Side-chain replacements in a minibinder against a Rhodobacterales polyketide cyclase family protein

A protein surface that mixes carboxylates with nonpolar side chains poses a chemical problem: a binder must displace water from both, although charged groups give up their water only at a cost. The site considered here is such a surface, on a Rhodobacterales protein of the polyketide cyclase / dehydrase and lipid transport family. All structures are computed models of the complex, and all binding outcomes are predictions drawn from them, not measurements.

Target sequence: MASRILTSEWRVPGTVEEVVDVLGDAEALTDWWGDVYLSVEILKDGDEKGVGRVVAFHSRGKLPHTLRWQGEVISVQDDGWTIRASGDLEGQGVWTFAQEGDVAVARYVWTVDVERPWMRIMAPLLWPVFIANHKWAMARGEEGLRRELVRRRSG

Starting binder, 64 residues: NVESMSPAARKARLEELRRRYREFGEPSLSPEERAELAALTAIAARRAIERRLGGPEGRRALEQ

Predicted starting complex, target first:
Amino acid sequence: MASRILTSEWRVPGTVEEVVDVLGDAEALTDWWGDVYLSVEILKDGDEKGVGRVVAFHSRGKLPHTLRWQGEVISVQDDGWTIRASGDLEGQGVWTFAQEGDVAVARYVWTVDVERPWMRIMAPLLWPVFIANHKWAMARGEEGLRRELVRRRSG
Amino acid sequence: NVESMSPAARKARLEELRRRYREFGEPSLSPEERAELAALTAIAARRAIERRLGGPEGRRALEQ
Repeated sequence: MASRILTSEWRVPGTVEEVVDVLGDAEALTDWWGDVYLSVEILKDGDEKGVGRVVAFHSRGKLPHTLRWQGEVISVQDDGWTIRASGDLEGQGVWTFAQEGDVAVARYVWTVDVERPWMRIMAPLLWPVFIANHKWAMARGEEGLRRELVRRRSG
Repeated sequence: NVESMSPAARKARLEELRRRYREFGEPSLSPEERAELAALTAIAARRAIERRLGGPEGRRALEQ
């Protein structure tokens, strides 16, 4: 069964630790990424490294319906973390971060589970819509992150 | 050895190396200093991840 993979790369002026401070601050997502995240609730704290942290999301894309799903941190690396999404979104998201001079680079690899048989048949027709929606959401995020980094530096 | 430095010393050193990189560019850092900058950046990133994703006990440990 072929996986559906979407990769995004954000490049923002700043440091990796600043970007991580914003992205890992789950409850702030509705502030700076509010075009996408309507509400966020931490359901479970993770261990001292973050593994096992569960966050509930109510989110939207460009389409009129909204999505309710949970993200669990299933592993943490020195340069990022992996979440498992369940509910209205099913899949795995991998964040990785690197510093290139004065630019922080954040990469997100989203692997979408396609479990229902009819979705596999219809996926070629619907995939461009899913791609456009994901790209929209990620573009909102990169723009919001740039603004939020400026805001946090200003006080 | 960057891992043996105190948190305050690592922060100060990272800020100095980043300032020199910003003001004078990468050639102003020796190969050893570039490796040090990379190592300090990795530690800062890892600590930020633990601070934001970790539970209350992890946050307290980072503040020590």

The binder's second helix lies across the target's E17, V20, D21 and W81, while its first helix reaches the target's T15, E17 and G101. Each step makes one or more replacements in the best design so far and is compared with that design.

Step 1 combines A42T, R52Y and P56V. The binder's R52, on the second helix, forms salt bridges with target D21 and D25; A42 has no lasting contact, and P56, on the third helix, grazes target D45. Following these replacements, the binder is predicted to bind far more weakly. Y52 still lies against both aspartates but cannot pair with their charges, T42 meets target D78, and the backbone hydrogen bond from binder G55 to target D47 disappears. The lost salt bridges are a plausible cause, although the three changes are not separated.

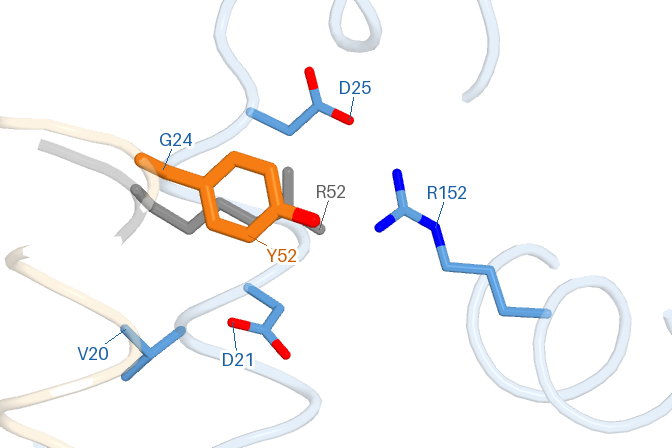
R52Y near target D21, G24 and D25, with the old side chain in gray, the new one in orange and target residues in blue. Each close-up shows one of several predicted models, with close polar atoms joined by dashes; the discussion ignores those that don't recur across predictions.

Step 2 makes L14I and R18G in the first helix and A45V in the second. The binder's R18 rests on target T15 and pairs with target E17, while L14 and A45 only brush the surface. What this set does in the model is sharply reduce binding. V45 gains contact with target V16 and D79, but binder I49 loses its hold on target V20 and D79. Glycine removes the E17 salt bridge and may also destabilize the helix.

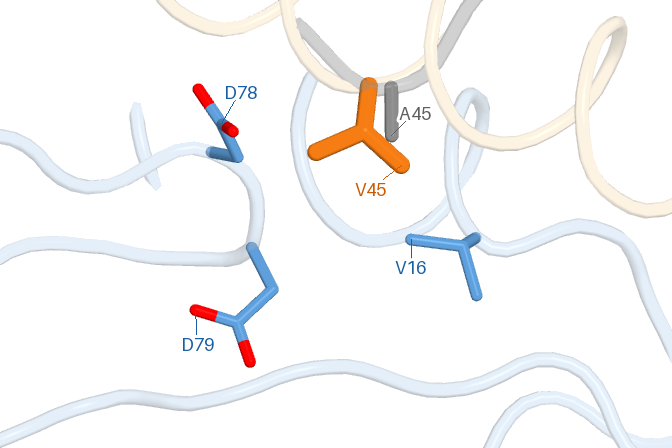
A45V with target V16, D78 and D79.

Step 3 introduces A44K, A48N and R52S along the second helix. Both alanines sit against target E17, A48 also touches target V20, and R52 holds the two aspartates. The expectation is that these replacements greatly weaken binding. The variant has no reliably modelled placement, so its contacts are unknown. Crowding at the alanine positions and loss of the arginine's charge could both contribute.

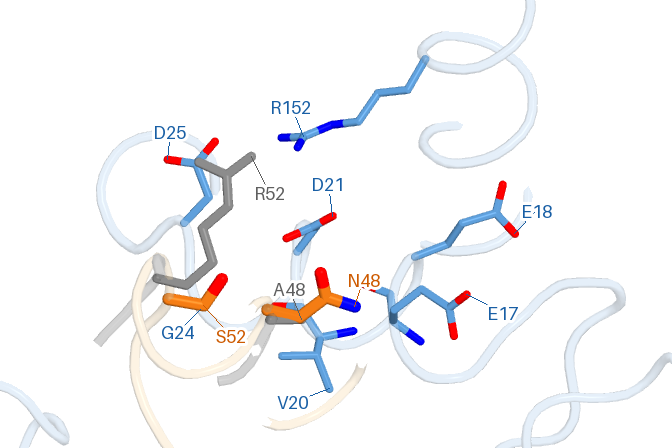
R52S and A48N, overlaid on the earlier design's pose, near target E17, V20, D21 and D25.

Step 4 makes R46P, I49R and E50I in the same helix. The binder's I49 nestles among target V20, D79, G80 and W81; R46 skims target D78, and E50 skims target E48 and K49. The variant is predicted to be a far worse binder than the best design so far. No dependable complex emerges. Proline probably disrupts the helix, and arginine seems ill suited to the partly nonpolar seat of I49.

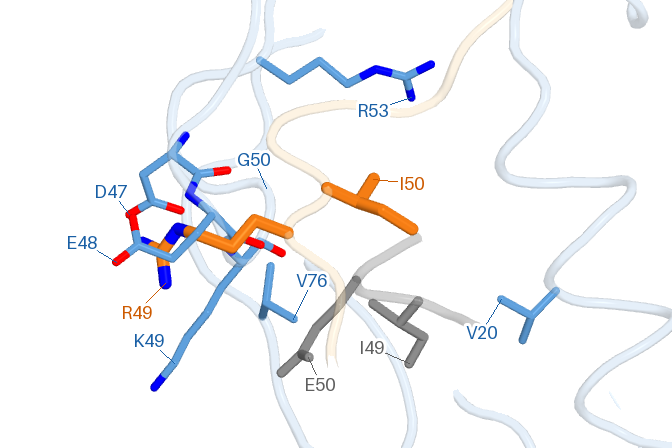
I49R and E50I, overlaid on the earlier design's pose, near target V20, E48, K49 and V76.

Step 5 combines R46K, R51F and R52Y. Of these binder arginines, R46 lies near target D78, R51 pairs with target D21, and R52 pairs with both D21 and D25. The predicted outcome is a loss of affinity. K46 gains a salt bridge to D78 and Y52 hydrogen-bonds to D21, but F51 finds no steady partner. The new interactions apparently fail to make up for the ion pairs removed.

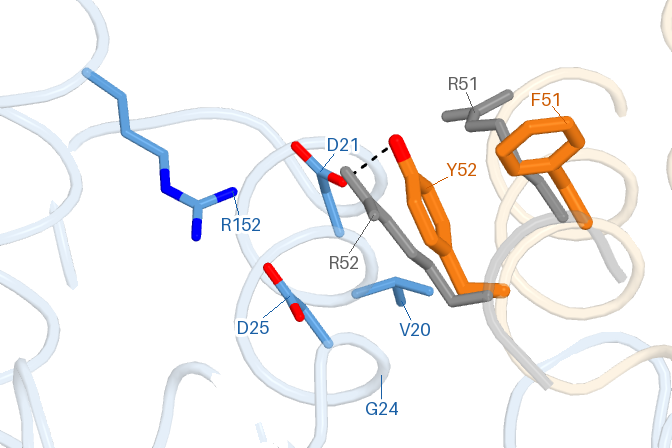
R52Y and R51F with target V20, D21, G24 and D25.

Step 6 introduces R18H, I49H and R51Q, at binder positions that contact target E17, W81 and D21, respectively. In silico, these replacements should lower affinity substantially. The binder's position becomes uncertain. Removing two arginines that form salt bridges, while making a packed position more polar, offers several possible causes.

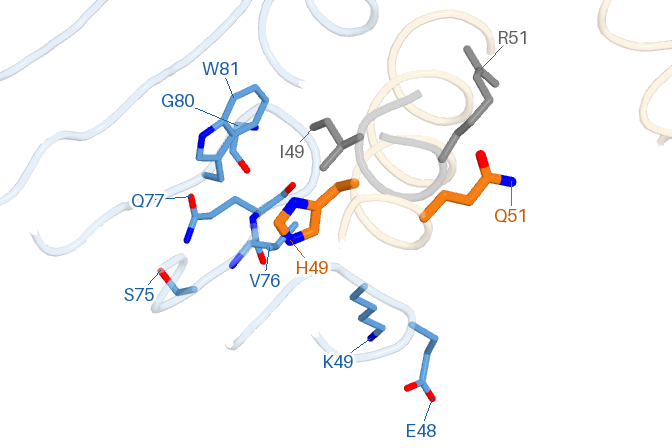
I49H and R51Q, overlaid on the earlier design's pose, near target V76, G80 and W81.

Step 7 makes R18M, A42V and R46W. Only R18 is firmly engaged, at target T15 and E17; R46 just reaches target D78. Following these replacements, the binder is expected to bind much more weakly. The model settles on no trustworthy arrangement. Methionine cannot replace the charge facing E17, and tryptophan may fit poorly beside the acidic loop.

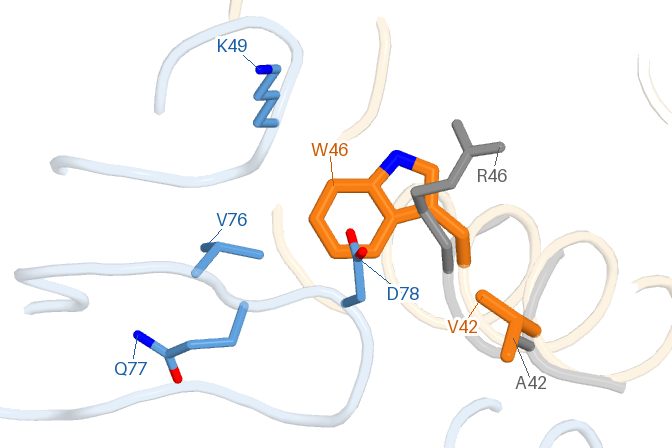
R46W and A42V, overlaid on the earlier design's pose, near target V76, Q77 and D78.

Step 8 makes A45N alone, where the binder's alanine lightly touches target V16, V20 and D78. What A45N does is reduce predicted binding. Asparagine packs against V16, so closer contact is evidently not enough. A likely reason is that its amide sheds water beside a valine side chain that offers no hydrogen bond in return.

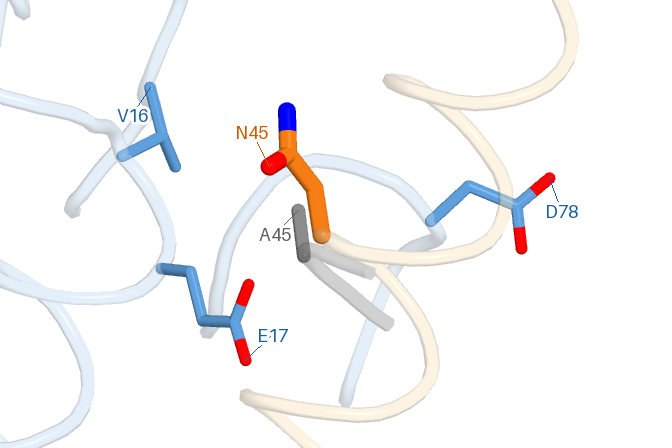
A45N with target V16, E17 and D78.

Step 9 makes R22Q in the first helix, where the arginine has only glancing contact with target D102. The expectation is that R22Q leaves binding about unchanged, and it is not carried forward. Glutamine touches D102 just as lightly, suggesting that this peripheral charge contributes little. A salt bridge also appears between binder E50 and target K49, without evident net benefit.

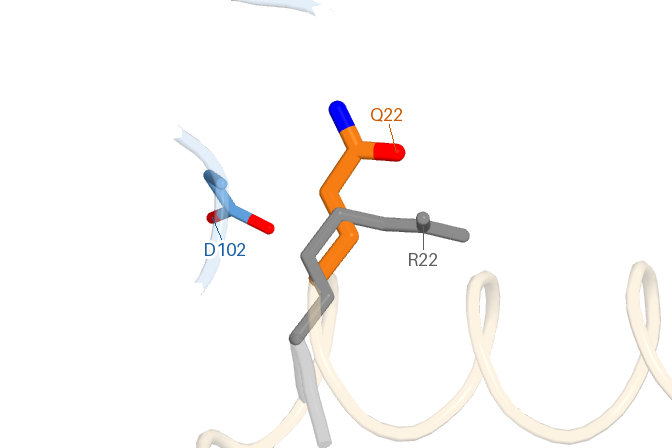
R22Q with target D102.

Step 10 makes E50L in the second helix, where the glutamate brushes target E48 and K49. The variant is predicted to be a better binder than the starting design and becomes the best design so far. Leucine brushes the same two residues, so the contacts do not explain the gain. Removing a negative charge near an acidic surface may help, as may leucine's preference for helices.

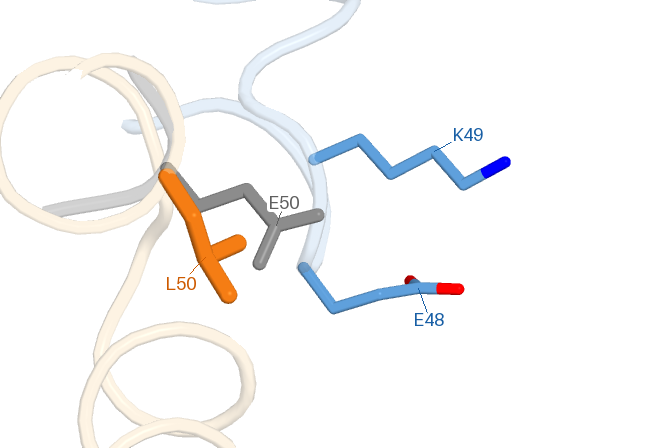
E50L with target E48 and K49.

Step 11 adds R52H, G55H and G58N to the E50L design. The binder's R52 pairs with target D21 and D25, the loop residue G55 bonds to the backbone of target D47, and G58, in the third helix, grazes target E48. The predicted outcome is a large loss of affinity. H55 preserves the backbone bond, N58 adds a hydrogen bond to the backbone of E48, and H52 hydrogen-bonds to D21. The salt bridges vanish, however, which suggests that mostly neutral histidine is a poor substitute for arginine here.

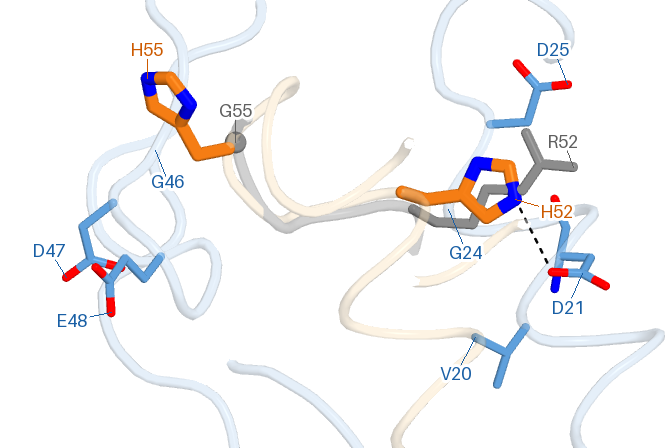
R52H and G55H with target D21, D25, D47 and E48.

Step 12 makes R52Y alone, again at the arginine facing target D21 and D25. In silico, R52Y should lower affinity greatly. Tyrosine keeps the packing against target D21, G24 and D25 but loses the salt bridges and the hydrogen bond to the D21 backbone. With the replacement isolated, the inference is firmer: this position needs arginine's polar interactions, and covering the same surface does not suffice.

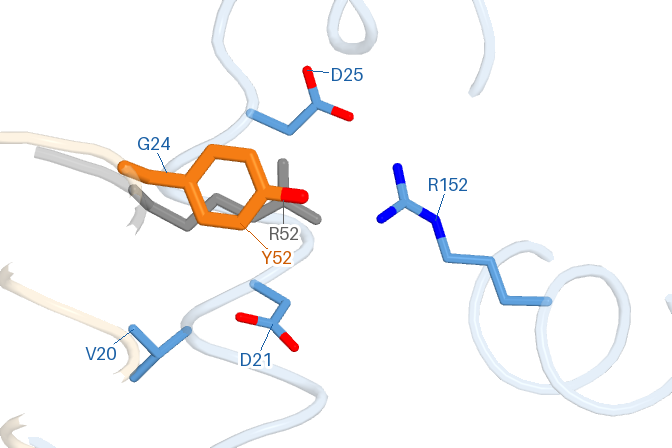
R52Y with target D21, G24, D25 and R152.

Step 13 combines R18S, I49K and L50W. The binder's R18 pairs with target E17, I49 lies against target V20 and W81, and L50 skims target E48 and K49. Following these replacements, the binder is predicted to bind far more weakly. No reliable docking is found. Lysine, arginine and histidine at position 49 have now all accompanied this result, which suggests a nonpolar preference, although none is tested alone.

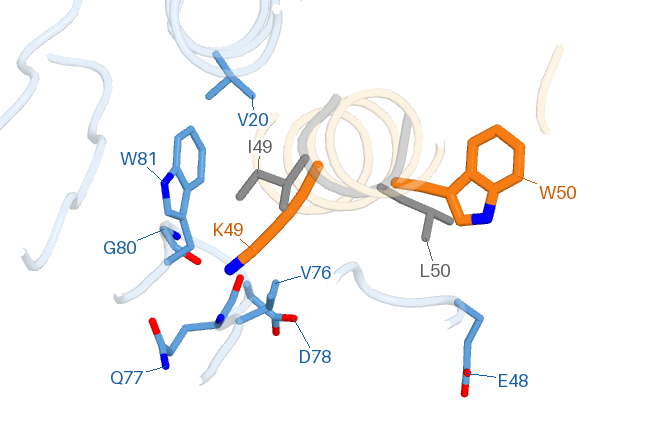
I49K and L50W, overlaid on the earlier design's pose, near target V20, E48, G80 and W81.

Step 14 makes Y21K in the first helix, where the tyrosine rests on target G101. What Y21K does is reduce computed binding. Lysine makes no lasting contact, and a new salt bridge from binder R46 to target D78 does not compensate. A flat ring probably covers the exposed backbone of a glycine better than a flexible, charged chain can.

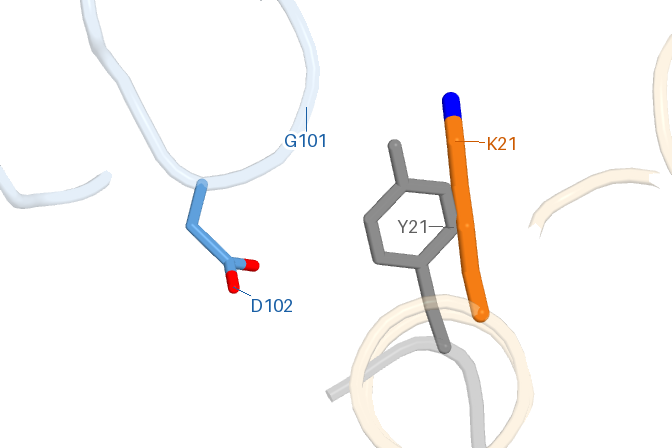
Y21K with target G101 and D102.

Step 15 makes L53D at the end of the second helix, where the leucine lies against target R53 and W81. The expectation is that L53D severely weakens binding. The binder can no longer be placed with confidence. Despite the nearby target arginine, a short carboxylate probably forfeits the packing against tryptophan and is costly to bury.

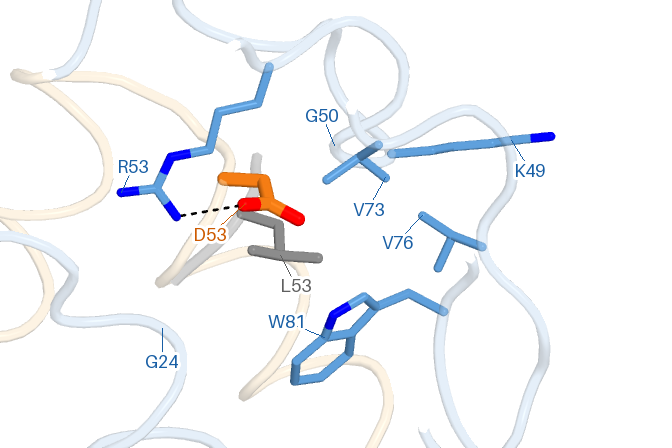
L53D with target R53, V73, V76 and W81.

Step 16 combines S4D, L37S and A45L. The binder's S4, near the amino terminus, and L37, in the second helix, have no steady target contact, while A45 touches target V16. The variant is predicted to be a better binder than the best design so far, and all three replacements are kept. L45 reaches target V16, D79 and F97, whereas D4 and S37 stay out of the interface. Added nonpolar packing by leucine is a plausible explanation, consistent with the loss from polar asparagine, but no variant isolates it. Valine, tried only alongside L14I and R18G, does not reach F97.

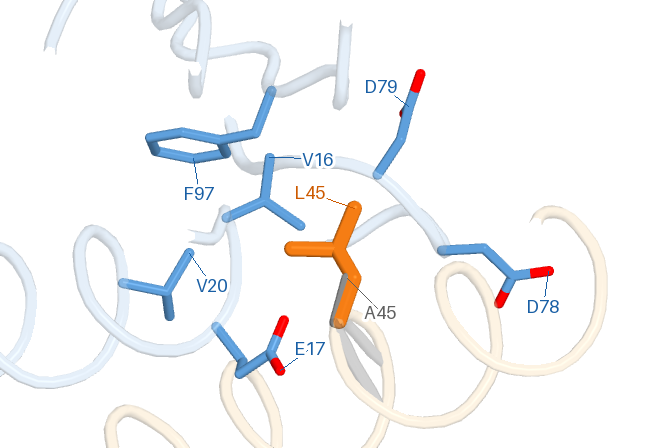
A45L with target V16, V20, D79 and F97.

The best design overall carries S4D, L37S, A45L and E50L. It is predicted to bind far better than the starting design, and its interface is modelled with confidence.

Final binder: NVEDMSPAARKARLEELRRRYREFGEPSLSPEERAESAALTAIALRRAILRRLGGPEGRRALEQ

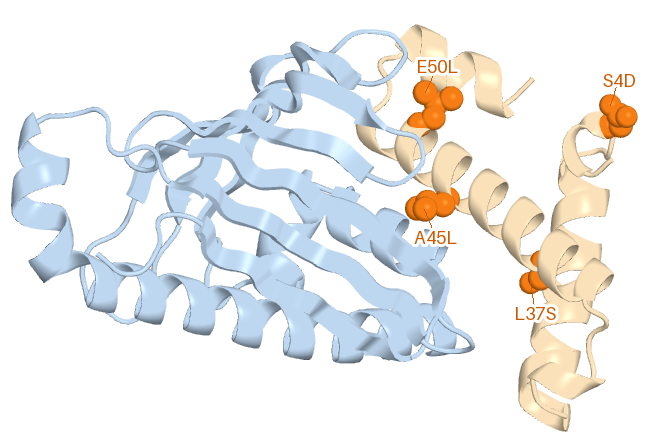
The whole final complex, with the target in pale blue, the binder in pale orange and side chains that differ from the start as orange spheres.

The predictions favor a second helix with a nonpolar face bordered by positive charge. The clearest evidence, from single replacements, supports binder R52 against target D21, binder L53 against target W81, leucine over glutamate at binder position 50, and the ring of Y21, on the first helix, over target G101. Combined replacements give more tentative support to binder I49 against target V20 and W81, binder L45 toward target V16 and F97, small residues at binder positions 44 and 48, and binder R18 and R51 paired with target E17 and D21, respectively. Binder position 22 tolerates glutamine. The predictions disfavor polar or charged side chains at binder positions 45, 49 and 53, and neutral substitutes for R52. Although the site is acidic, they favor positive charge where it meets a carboxylate directly, and not where it displaces a well-packed nonpolar or aromatic side chain.